Client: My target is an HTH merR-type domain-containing protein from an unclassified Hyphomonas, possibly just one domain of it: MSADRLRCWIDEGFVRSADDREERFDAADIARLEFLCDLADDFDLTTEGIGIVISLMDQIHTLRNQLLRLGKAVDCQPGEVREAIIEAFAGSAGRSKSAGP

The starting binder is a nanobody: QVQLVESGGGLVQAGGSLRLSCAASGRIPSDYAVGWFRQAQGKEREFVATIELLLGTTYYTNSVKGRFTISRDDATNTVYLQMNSLKPEDTAIYYCAAVKFNPFMNPRRASNWDYWGQGTQVTVSS

Predicted starting complex, target first:
């Protein structure tokens, strides 16, 4: 990968800058770089196309992390509360309950 | 520190079916993915299929789409590969693998997978 390409991607915000913290790229940073290379090299996407895909992938990653955090919070509840949440969540999946007075 | 054990391999005639199982030594966290790779004699290990455990999303290599199905059983902590319409070209050692899921990770690259089983032989005779 060329230094010019890496700088372009940093300027576009596709990859974080390794700033003054001496912290090296971690495994997640490397996976992101490899993904960007795949998009550019294997699929011939333009920078604009890459930006669209990266934005969608970042949203997916964020939503997955929020879901995992929510699940952990639910798991920490007493069993009665946890089961009530699960049942309410299943009901909100579009199934109406018929209830008569 | 996940230990994976494959089973269900064997000899089958072309057109037949097999179901492979991948059992883990403990509960695989929901932020993990499980995948199947295969290695034919004299060839490099190639990606077959993956399932990520949070949403159940699956992905297949083109040569097995429509014939193979990856699935999981949460109660038994087991991932399955149902292989239908088997062809002699499917003959290989099949490996189960696991890794913490990252949506940016290319699942086709064997080097991206951290935990591996010992492999099970699948032989499809013509």
């Amino acid at each position: 990968m060329s230094a010019d390409r890496l700088r372009c991607w940093i300027d576009e915000g596709f990859v974080r800058s390794a700033d003054d913290r001496e912290e090296r790229f971690d495994a997640a940073d490397i996976a992101r770089l490899e993904f960007l290379c795949d998009l550019a090299d294997d699929f011939d996407l333009t920078t604009e196309g890459i930006g669209i895909v990266i934005s969608l992938m970042d949203q997916i990653h964020t939503l997955r992390n929020q879901l995992l955090r929510l699940g952990k919070a639910v798991d920490c509840q007493p069993g009665e509360v946890r089961e009530a949440i699960i049942e309410a969540f299943a009901g909100s999946a579009g199934r109406s309950k018929s209830a008569g007075p | 520190q996940v230990q994976l054990v494959e089973s269900g391999g064997g000899l089958v005639q072309a057109g037949g079916s097999l179901r492979l199982s991948c059992a883990a030594s403990g509960r695989i966290p929901s932020d993990y993915a499980v995948g199947w790779f295969r290695q034919a004699q004299g060839k490099e290990r190639e990606f077959v299929a993956t399932i990520e455990l949070l949403l159940g999303t699956t992905y297949y290599t083109n040569s097995v789409k429509g014939r193979f199905t990856i699935s999981r059983d949460d109660a038994t902590n087991t991932v399955y590969l149902q292989m239908n319409s088997l062809k002699p070209e499917d003959t290989a050692i099949y490996y189960c693998a696991a890794v913490k899921f990252n949506p940016f990770m290319n699942p086709r690259r064997a080097s991206n997978w951290d935990y591996w089983g010992q492999g099970t032989q699948v032989t499809v005779s013509s």

Where do they meet?

Consultant: On a helical surface of the target. All structures and effects here are predictions, with no binding measurements behind them. Numbering runs sequentially along each chain, not by an antibody scheme.

In the binder's CDR3, Phe104 lies against the target's Arg32, Phe35, Ile54 and Met57, Pro103 against His61, and Phe101 against Arg64, while Arg109 forms salt bridges with Glu34 and Asp38. From CDR2, Glu52 pairs with the target's Arg64, and Leu54 rests on Arg64, Leu67 and Leu68. CDR1 adds Asp31, against the target's Leu68.

Client: What happens with p.Phe101Lys, p.Asn102Asp and p.Phe104Val together? Besides those phenylalanine contacts, the binder's Asn102 grazes the target's Ala28 and Ala31.

Consultant: The variant scores below the starting design, which remains the current lead. No reliable pose emerges. Losing two aromatic rings and putting a positive charge near the target's Arg64 could both hurt, but the effects cannot be separated.

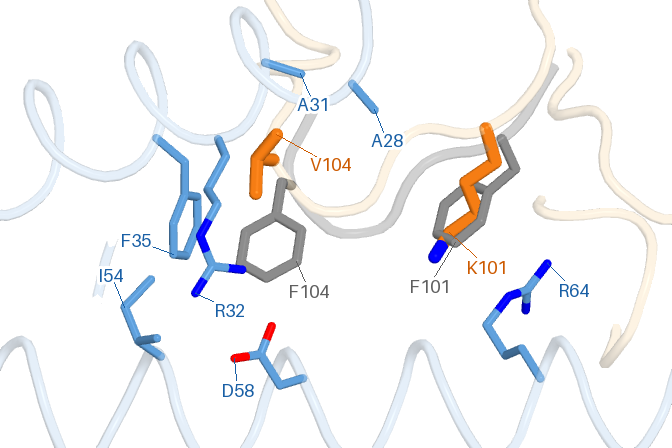
Binder changes p.Phe104Val and p.Phe101Lys laid onto the earlier pose, with old side chains gray, new ones orange, and target residues, including Phe35, Ile54 and Arg64, blue. Only one of the repeated predictions is pictured each time, with dashes for its possible hydrogen bonds; only those that persist from model to model count as bonds in the text.

Client: And p.Phe104Tyr alone, at the ring touching the target's Arg32, Phe35, Ile54 and Met57?

Consultant: Predicted binding is stronger, making this the current lead. Tyrosine keeps those contacts, adds the target's Ala31 and His61, and hydrogen-bonds to Asp58. The binder's Pro103 also reaches Ile60. The likely advantage is a hydroxyl that finds a polar partner while the ring preserves the hydrophobic packing.

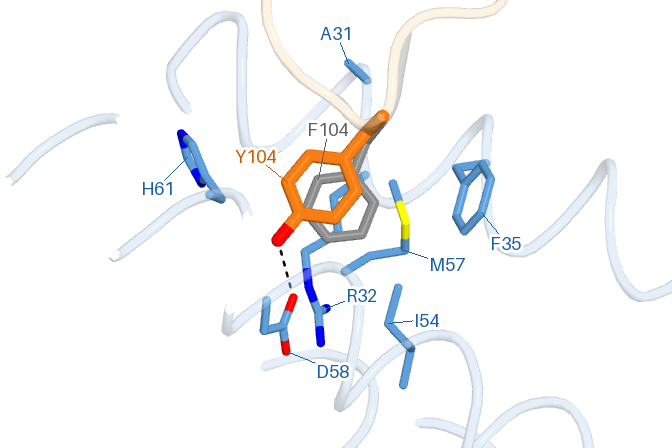
Binder change p.Phe104Tyr with the target's Arg32, Phe35, Ile54, Met57, Asp58 and His61.

Client: What about p.Tyr104Ile, replacing that ring and its bond to the target's Asp58?

Consultant: It scores far below the current lead, and its placement is uncertain. Isoleucine is hydrophobic but short and branched, so it probably cannot span the same surface, and it has no hydroxyl.

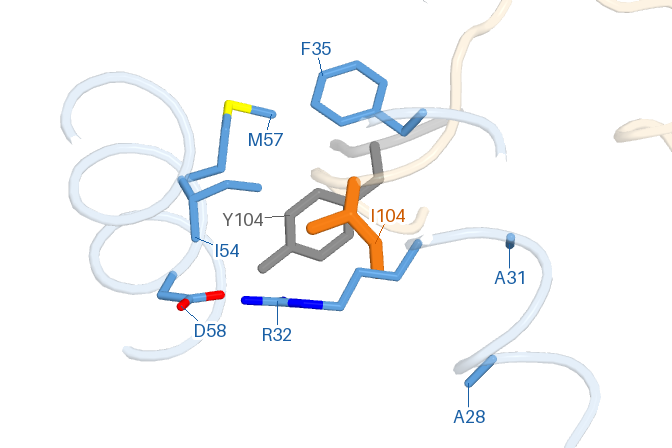
Binder change p.Tyr104Ile with the target's Phe35, Ile54, Met57 and Asp58.

Client: Take p.Phe101Tyr with p.Asn102Asp. The phenylalanine lies on the target's Arg64, and the asparagine brushes Ala31.

Consultant: Predicted binding is weaker. Tyr101 still meets the target's Arg64, but Asp102 has no lasting contact. The binder's Asn106 gains packing on Phe35 and a hydrogen bond to Asp38, while Tyr104 loses the target's Ala31, Phe35 and Ile54. The loop seems to shift at the tyrosine's expense, through either change or both.

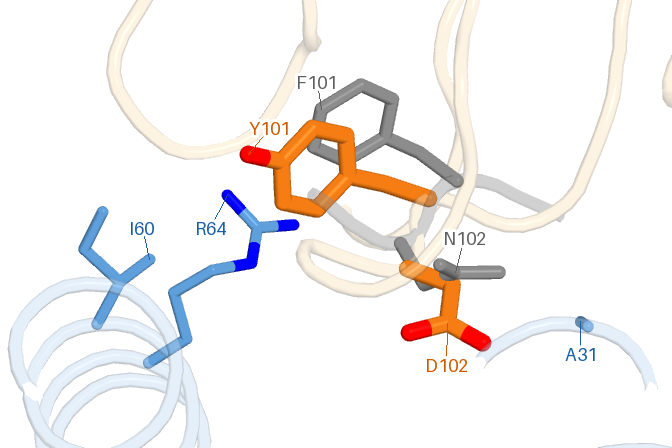
Binder changes p.Phe101Tyr and p.Asn102Asp with the target's Ala31, Ile60 and Arg64.

Client: How does p.Tyr104Gln fare, where the tyrosine packs between the target's Phe35 and Met57 and bonds to Asp58?

Consultant: Predicted binding is much weaker, with no dependable pose. Glutamine can donate hydrogen bonds, but that apparently cannot replace a broad aromatic face.

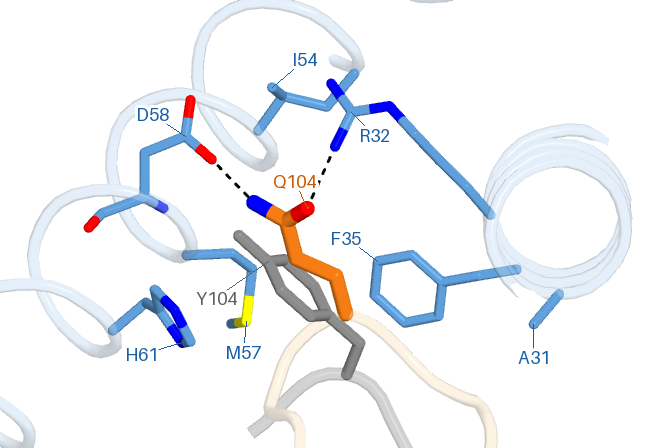
Binder change p.Tyr104Gln with the target's Phe35, Ile54, Met57 and Asp58.

Client: And p.Asn102Arg by itself? The asparagine only skims the target's Ala31.

Consultant: This scores below the current lead. Arginine finds no steady partner. The binder's Asn106 bonds to the target's Asp38, but Pro103 loses Ile60, and Tyr104 loses Ala31 and His61. Asn102 may therefore matter more for shaping the loop than for touching the target.

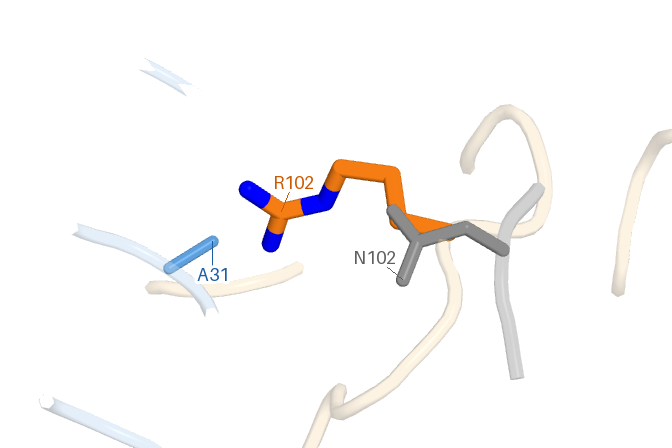
Binder change p.Asn102Arg with the target's Ala31.

Client: What does p.Glu52Lys do? That glutamate forms a salt bridge with the target's Arg64.

Consultant: The variant falls far below the current lead and cannot be placed with confidence. Reversing the charge presumably turns an attraction to the arginine into repulsion.

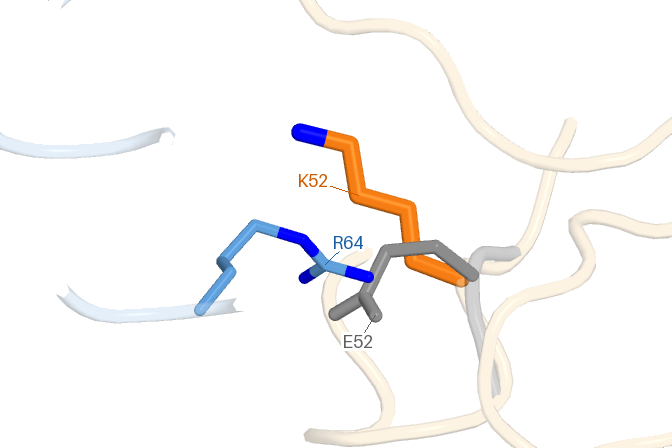
Binder change p.Glu52Lys laid onto the earlier pose, with the target's Arg64.

Client: Consider p.Leu54Trp, p.Phe101Leu and p.Asn106Pro. The leucine covers the target's Arg64, Leu67 and Leu68, the phenylalanine meets Arg64, and the asparagine grazes Asp38.

Consultant: Together they give much weaker predicted binding and no trustworthy pose. Tryptophan may crowd the helix, leucine removes a ring from beside the arginine, and proline restricts the backbone. Any of these could be responsible.

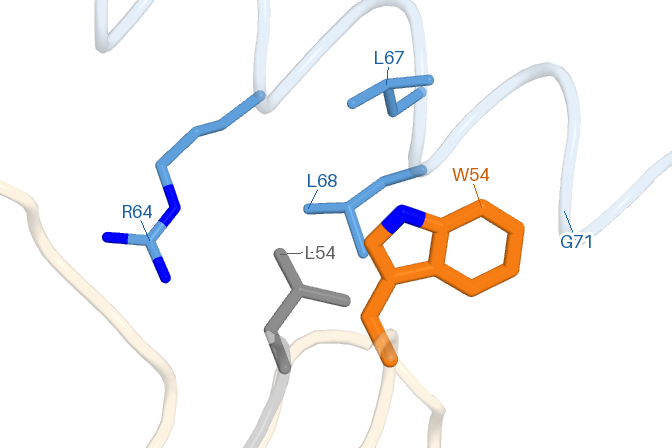
Binder change p.Leu54Trp with the target's Arg64, Leu67, Leu68 and Gly71.

Client: What about p.Leu55Thr, at a CDR2 leucine that only brushes the target's Arg64 and Leu67?

Consultant: It scores far below the current lead, with the pose unresolved. Such light contacts don't explain so large a drop. Perhaps the leucine supports the shape of CDR2.

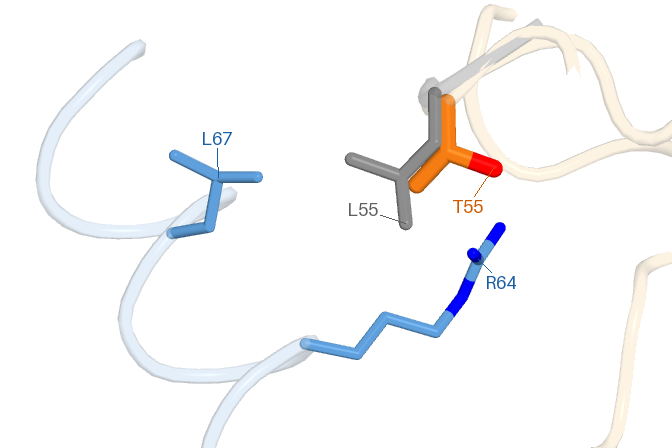
Binder change p.Leu55Thr with the target's Arg64 and Leu67.

Client: Suppose we combine p.Asp31Trp, p.Leu54Trp and p.Tyr104Ser. The binder's Asp31 and Leu54 both touch the target's Leu68, and Tyr104 fills the patch around Phe35 and Met57.

Consultant: Predicted binding is far weaker, and no convincing arrangement appears. Serine gives up the ring, which fits the other losses at 104, but two bulky tryptophans could also contribute.

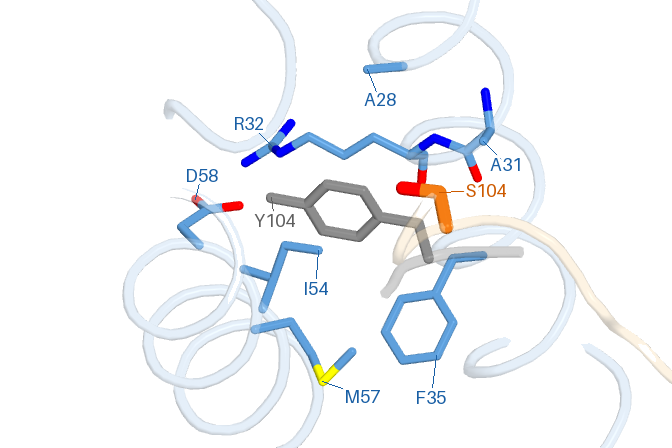
Binder change p.Tyr104Ser laid onto the earlier pose, with the target's Phe35, Ile54, Met57 and Asp58.

Client: And p.Leu55Pro, p.Phe101Arg and p.Tyr104His? The first two original residues lie by the target's Arg64, while the tyrosine reaches from Phe35 to Asp58.

Consultant: That combination lands far below the current lead, without a credible pose. Proline may distort CDR2, arginine may repel the target's Arg64, and histidine is smaller and more polar than tyrosine. None is tested separately.

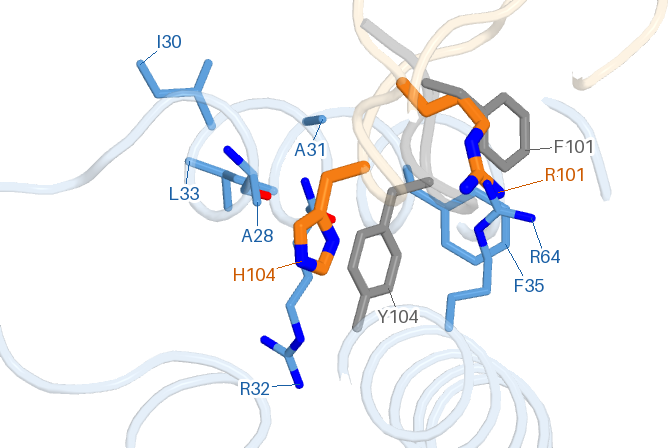
Binder changes p.Tyr104His and p.Phe101Arg laid onto the earlier pose, with the target's Ala31, Arg32, Phe35 and Arg64.

Client: How about p.Ser30Leu with p.Asn102Ser? The CDR1 serine grazes the target's Leu68, and the asparagine grazes Ala31.

Consultant: Predicted binding is weaker. Leu30 merely brushes the target's Arg64 and Leu68, and Ser102 holds no steady contact. Tyr104 gains a hydrogen bond to the backbone of the target's Asp58 but loses Ala31, and the binder's Asn106 bonds to Asp38. That same trade of Ala31 for Asp38 accompanies the other posed variants at 102, suggesting a loop shift, though Leu30 may share the blame.

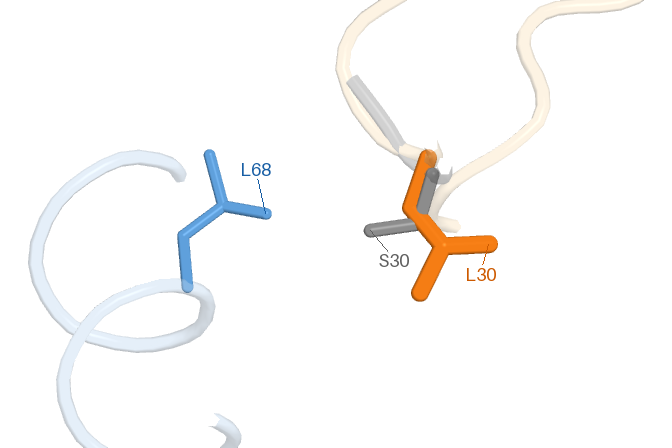
Binder change p.Ser30Leu with the target's Leu68.

Client: What of p.Pro103Val with p.Ser111Arg? The proline rests on the target's Ile60 and His61, and the serine has no regular partner.

Consultant: The pair scores above the current lead and takes its place. Val103 keeps both contacts and adds the target's Met57, while Arg111 makes no steady contact in this model. Extra hydrophobic packing is a plausible reason, but the arginine's charge could also help on this acidic stretch near Glu34 and Asp38.

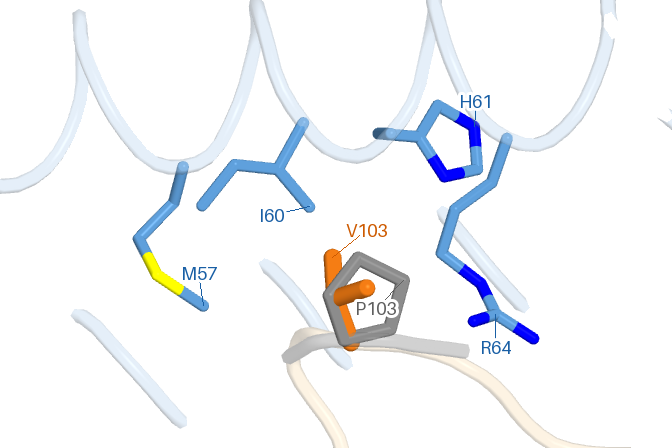
Binder change p.Pro103Val with the target's Met57, Ile60, His61 and Arg64.

Client: And p.Leu54Ile, at the binder leucine lying on the target's Arg64, Leu67 and Leu68?

Consultant: Predicted binding comes out weaker. Isoleucine retains both target leucines but loses Arg64. It is the same size as leucine, so branching closer to the backbone probably spoils the fit.

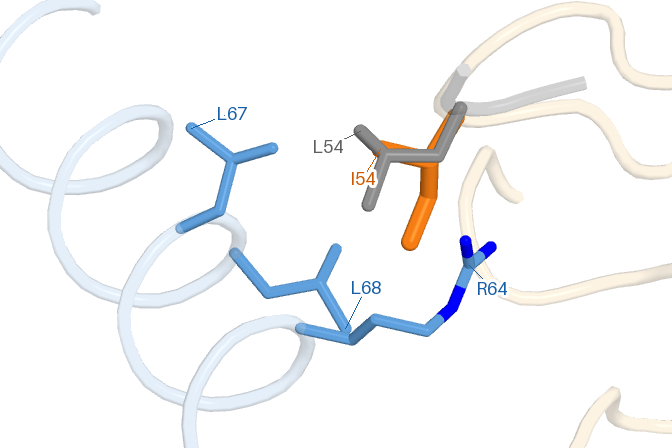
Binder change p.Leu54Ile with the target's Arg64, Leu67 and Leu68.

Client: Take p.Glu52Asp, p.Leu54Tyr and p.Tyr104Leu. The originals supply the salt bridge to the target's Arg64, the packing on Leu67 and Leu68, and the ring beside Phe35.

Consultant: This scores far below the current lead, with no well-defined pose. A shorter acid, a bulkier residue at 54 and a missing ring at 104 may disturb three anchors at once, so no single cause stands out.

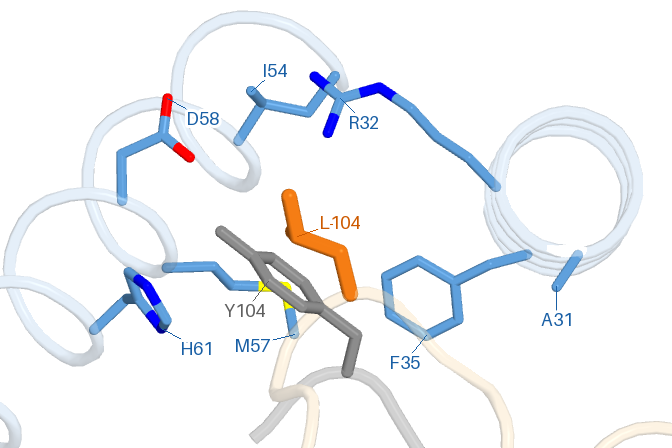
Binder change p.Tyr104Leu with the target's Phe35, Ile54, Met57 and Asp58.

Client: What about p.Tyr104Glu? The tyrosine's neighbors on the target include Arg32, Phe35, Met57 and its hydrogen-bond partner Asp58.

Consultant: Predicted binding is much weaker. Glutamate touches the target's Arg32 and Met57 and forms a salt bridge with Arg32, but it loses the remaining packing and sits close to Asp58. Lost hydrophobic contact and like-charge repulsion probably outweigh the new ion pair.

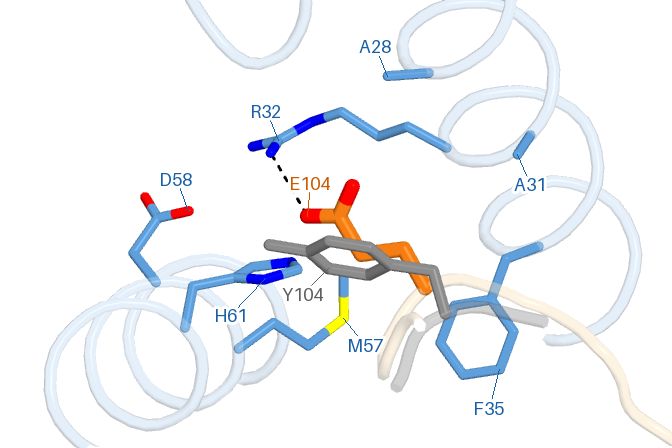
Binder change p.Tyr104Glu with the target's Arg32, Phe35, Met57 and Asp58.

Client: And p.Ser30Asp, at the serine skimming the target's Leu68?

Consultant: Predicted binding is essentially unchanged, so the current lead stays. Aspartate makes no steady contact, and the serine's light touch seems to be worth little.

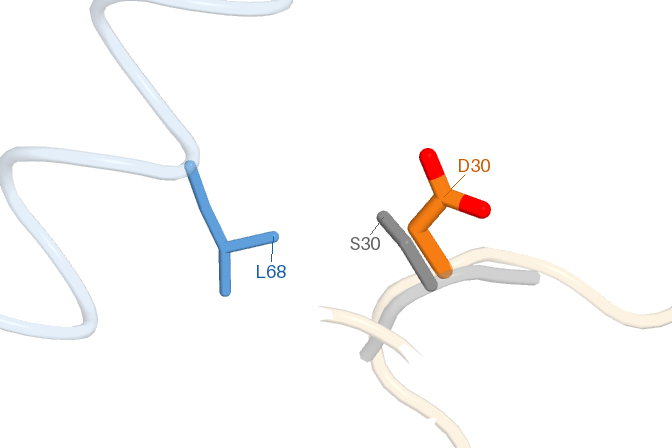
Binder change p.Ser30Asp with the target's Leu68.

Client: What if p.Ser30Asp comes with p.Leu53Tyr and p.Arg108Glu? Ser30 skims the target's Leu68, while Leu53 in CDR2 and Arg108 in CDR3 have no consistent target contact.

Consultant: The variant scores above the current lead, and all three changes are kept. Asp30 grazes the target's Leu68, and neither Tyr53 nor Glu108 engages the target steadily, so the contacts don't explain the gain. Since p.Ser30Asp is neutral alone, the other changes or the combination may act through loop shape or overall charge.

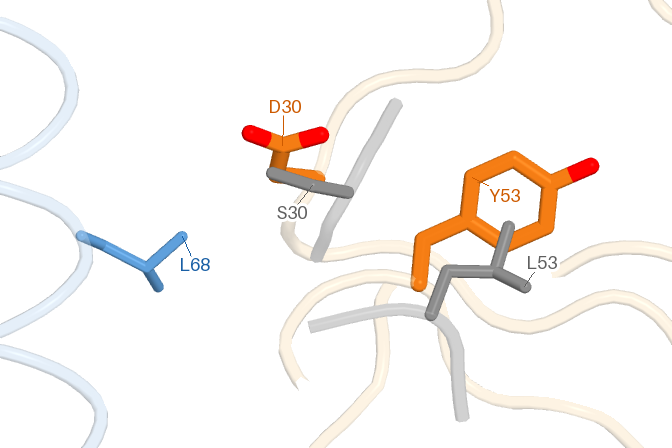
Binder changes p.Ser30Asp and p.Leu53Tyr with the target's Leu68.

Client: Which design comes out best overall?

Consultant: That one, carrying p.Ser30Asp, p.Leu53Tyr, p.Pro103Val, p.Phe104Tyr, p.Arg108Glu and p.Ser111Arg. Its predicted binding is far stronger than the starting design's, although the modelled interface is only moderately confident. In this model, the binder's Asn102 also packs against the target's Ala28, and Arg111 forms a salt bridge with Glu34.

Its sequence is: QVQLVESGGGLVQAGGSLRLSCAASGRIPDDYAVGWFRQAQGKEREFVATIEYLLGTTYYTNSVKGRFTISRDDATNTVYLQMNSLKPEDTAIYYCAAVKFNVYMNPERARNWDYWGQGTQVTVSS

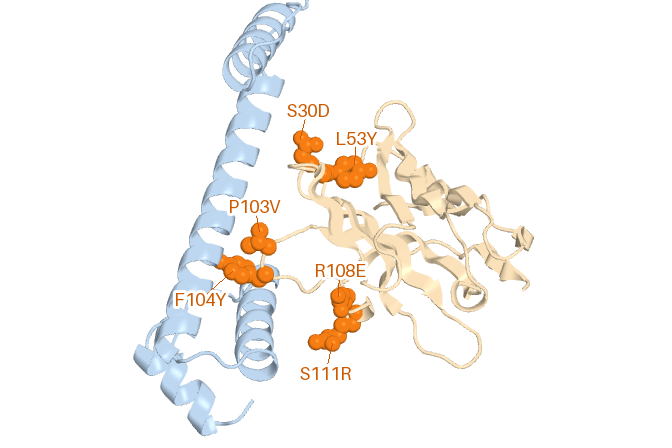
The whole final complex, with the target pale blue, the binder pale orange, and side chains that differ from the start as orange spheres.

Client: So what does this target want from a binder?

Consultant: The predictions favor tyrosine at binder position 104, with its ring among the target's Arg32, Phe35, Ile54 and Met57 and its hydroxyl reaching Asp58. Beside it, a compact hydrophobic residue at 103 covers Met57, Ile60 and His61, with valine supported only as part of a pair.

Around the target's Arg64, they favor the binder's Glu52 for charge, Phe101 for packing, and Leu54, which extends onto Leu67 and Leu68, where the binder's Asp31 also rests. The target's Glu34 and Asp38 suit positive side chains, supplied by Arg109 and Arg111, though neither is tested alone.

They argue against nonaromatic residues at binder position 104, a positive charge at 52 and isoleucine at 54. They also favor keeping Leu55 and Asn102, which touch the target only lightly, yet every variant replacing either has weaker predicted binding.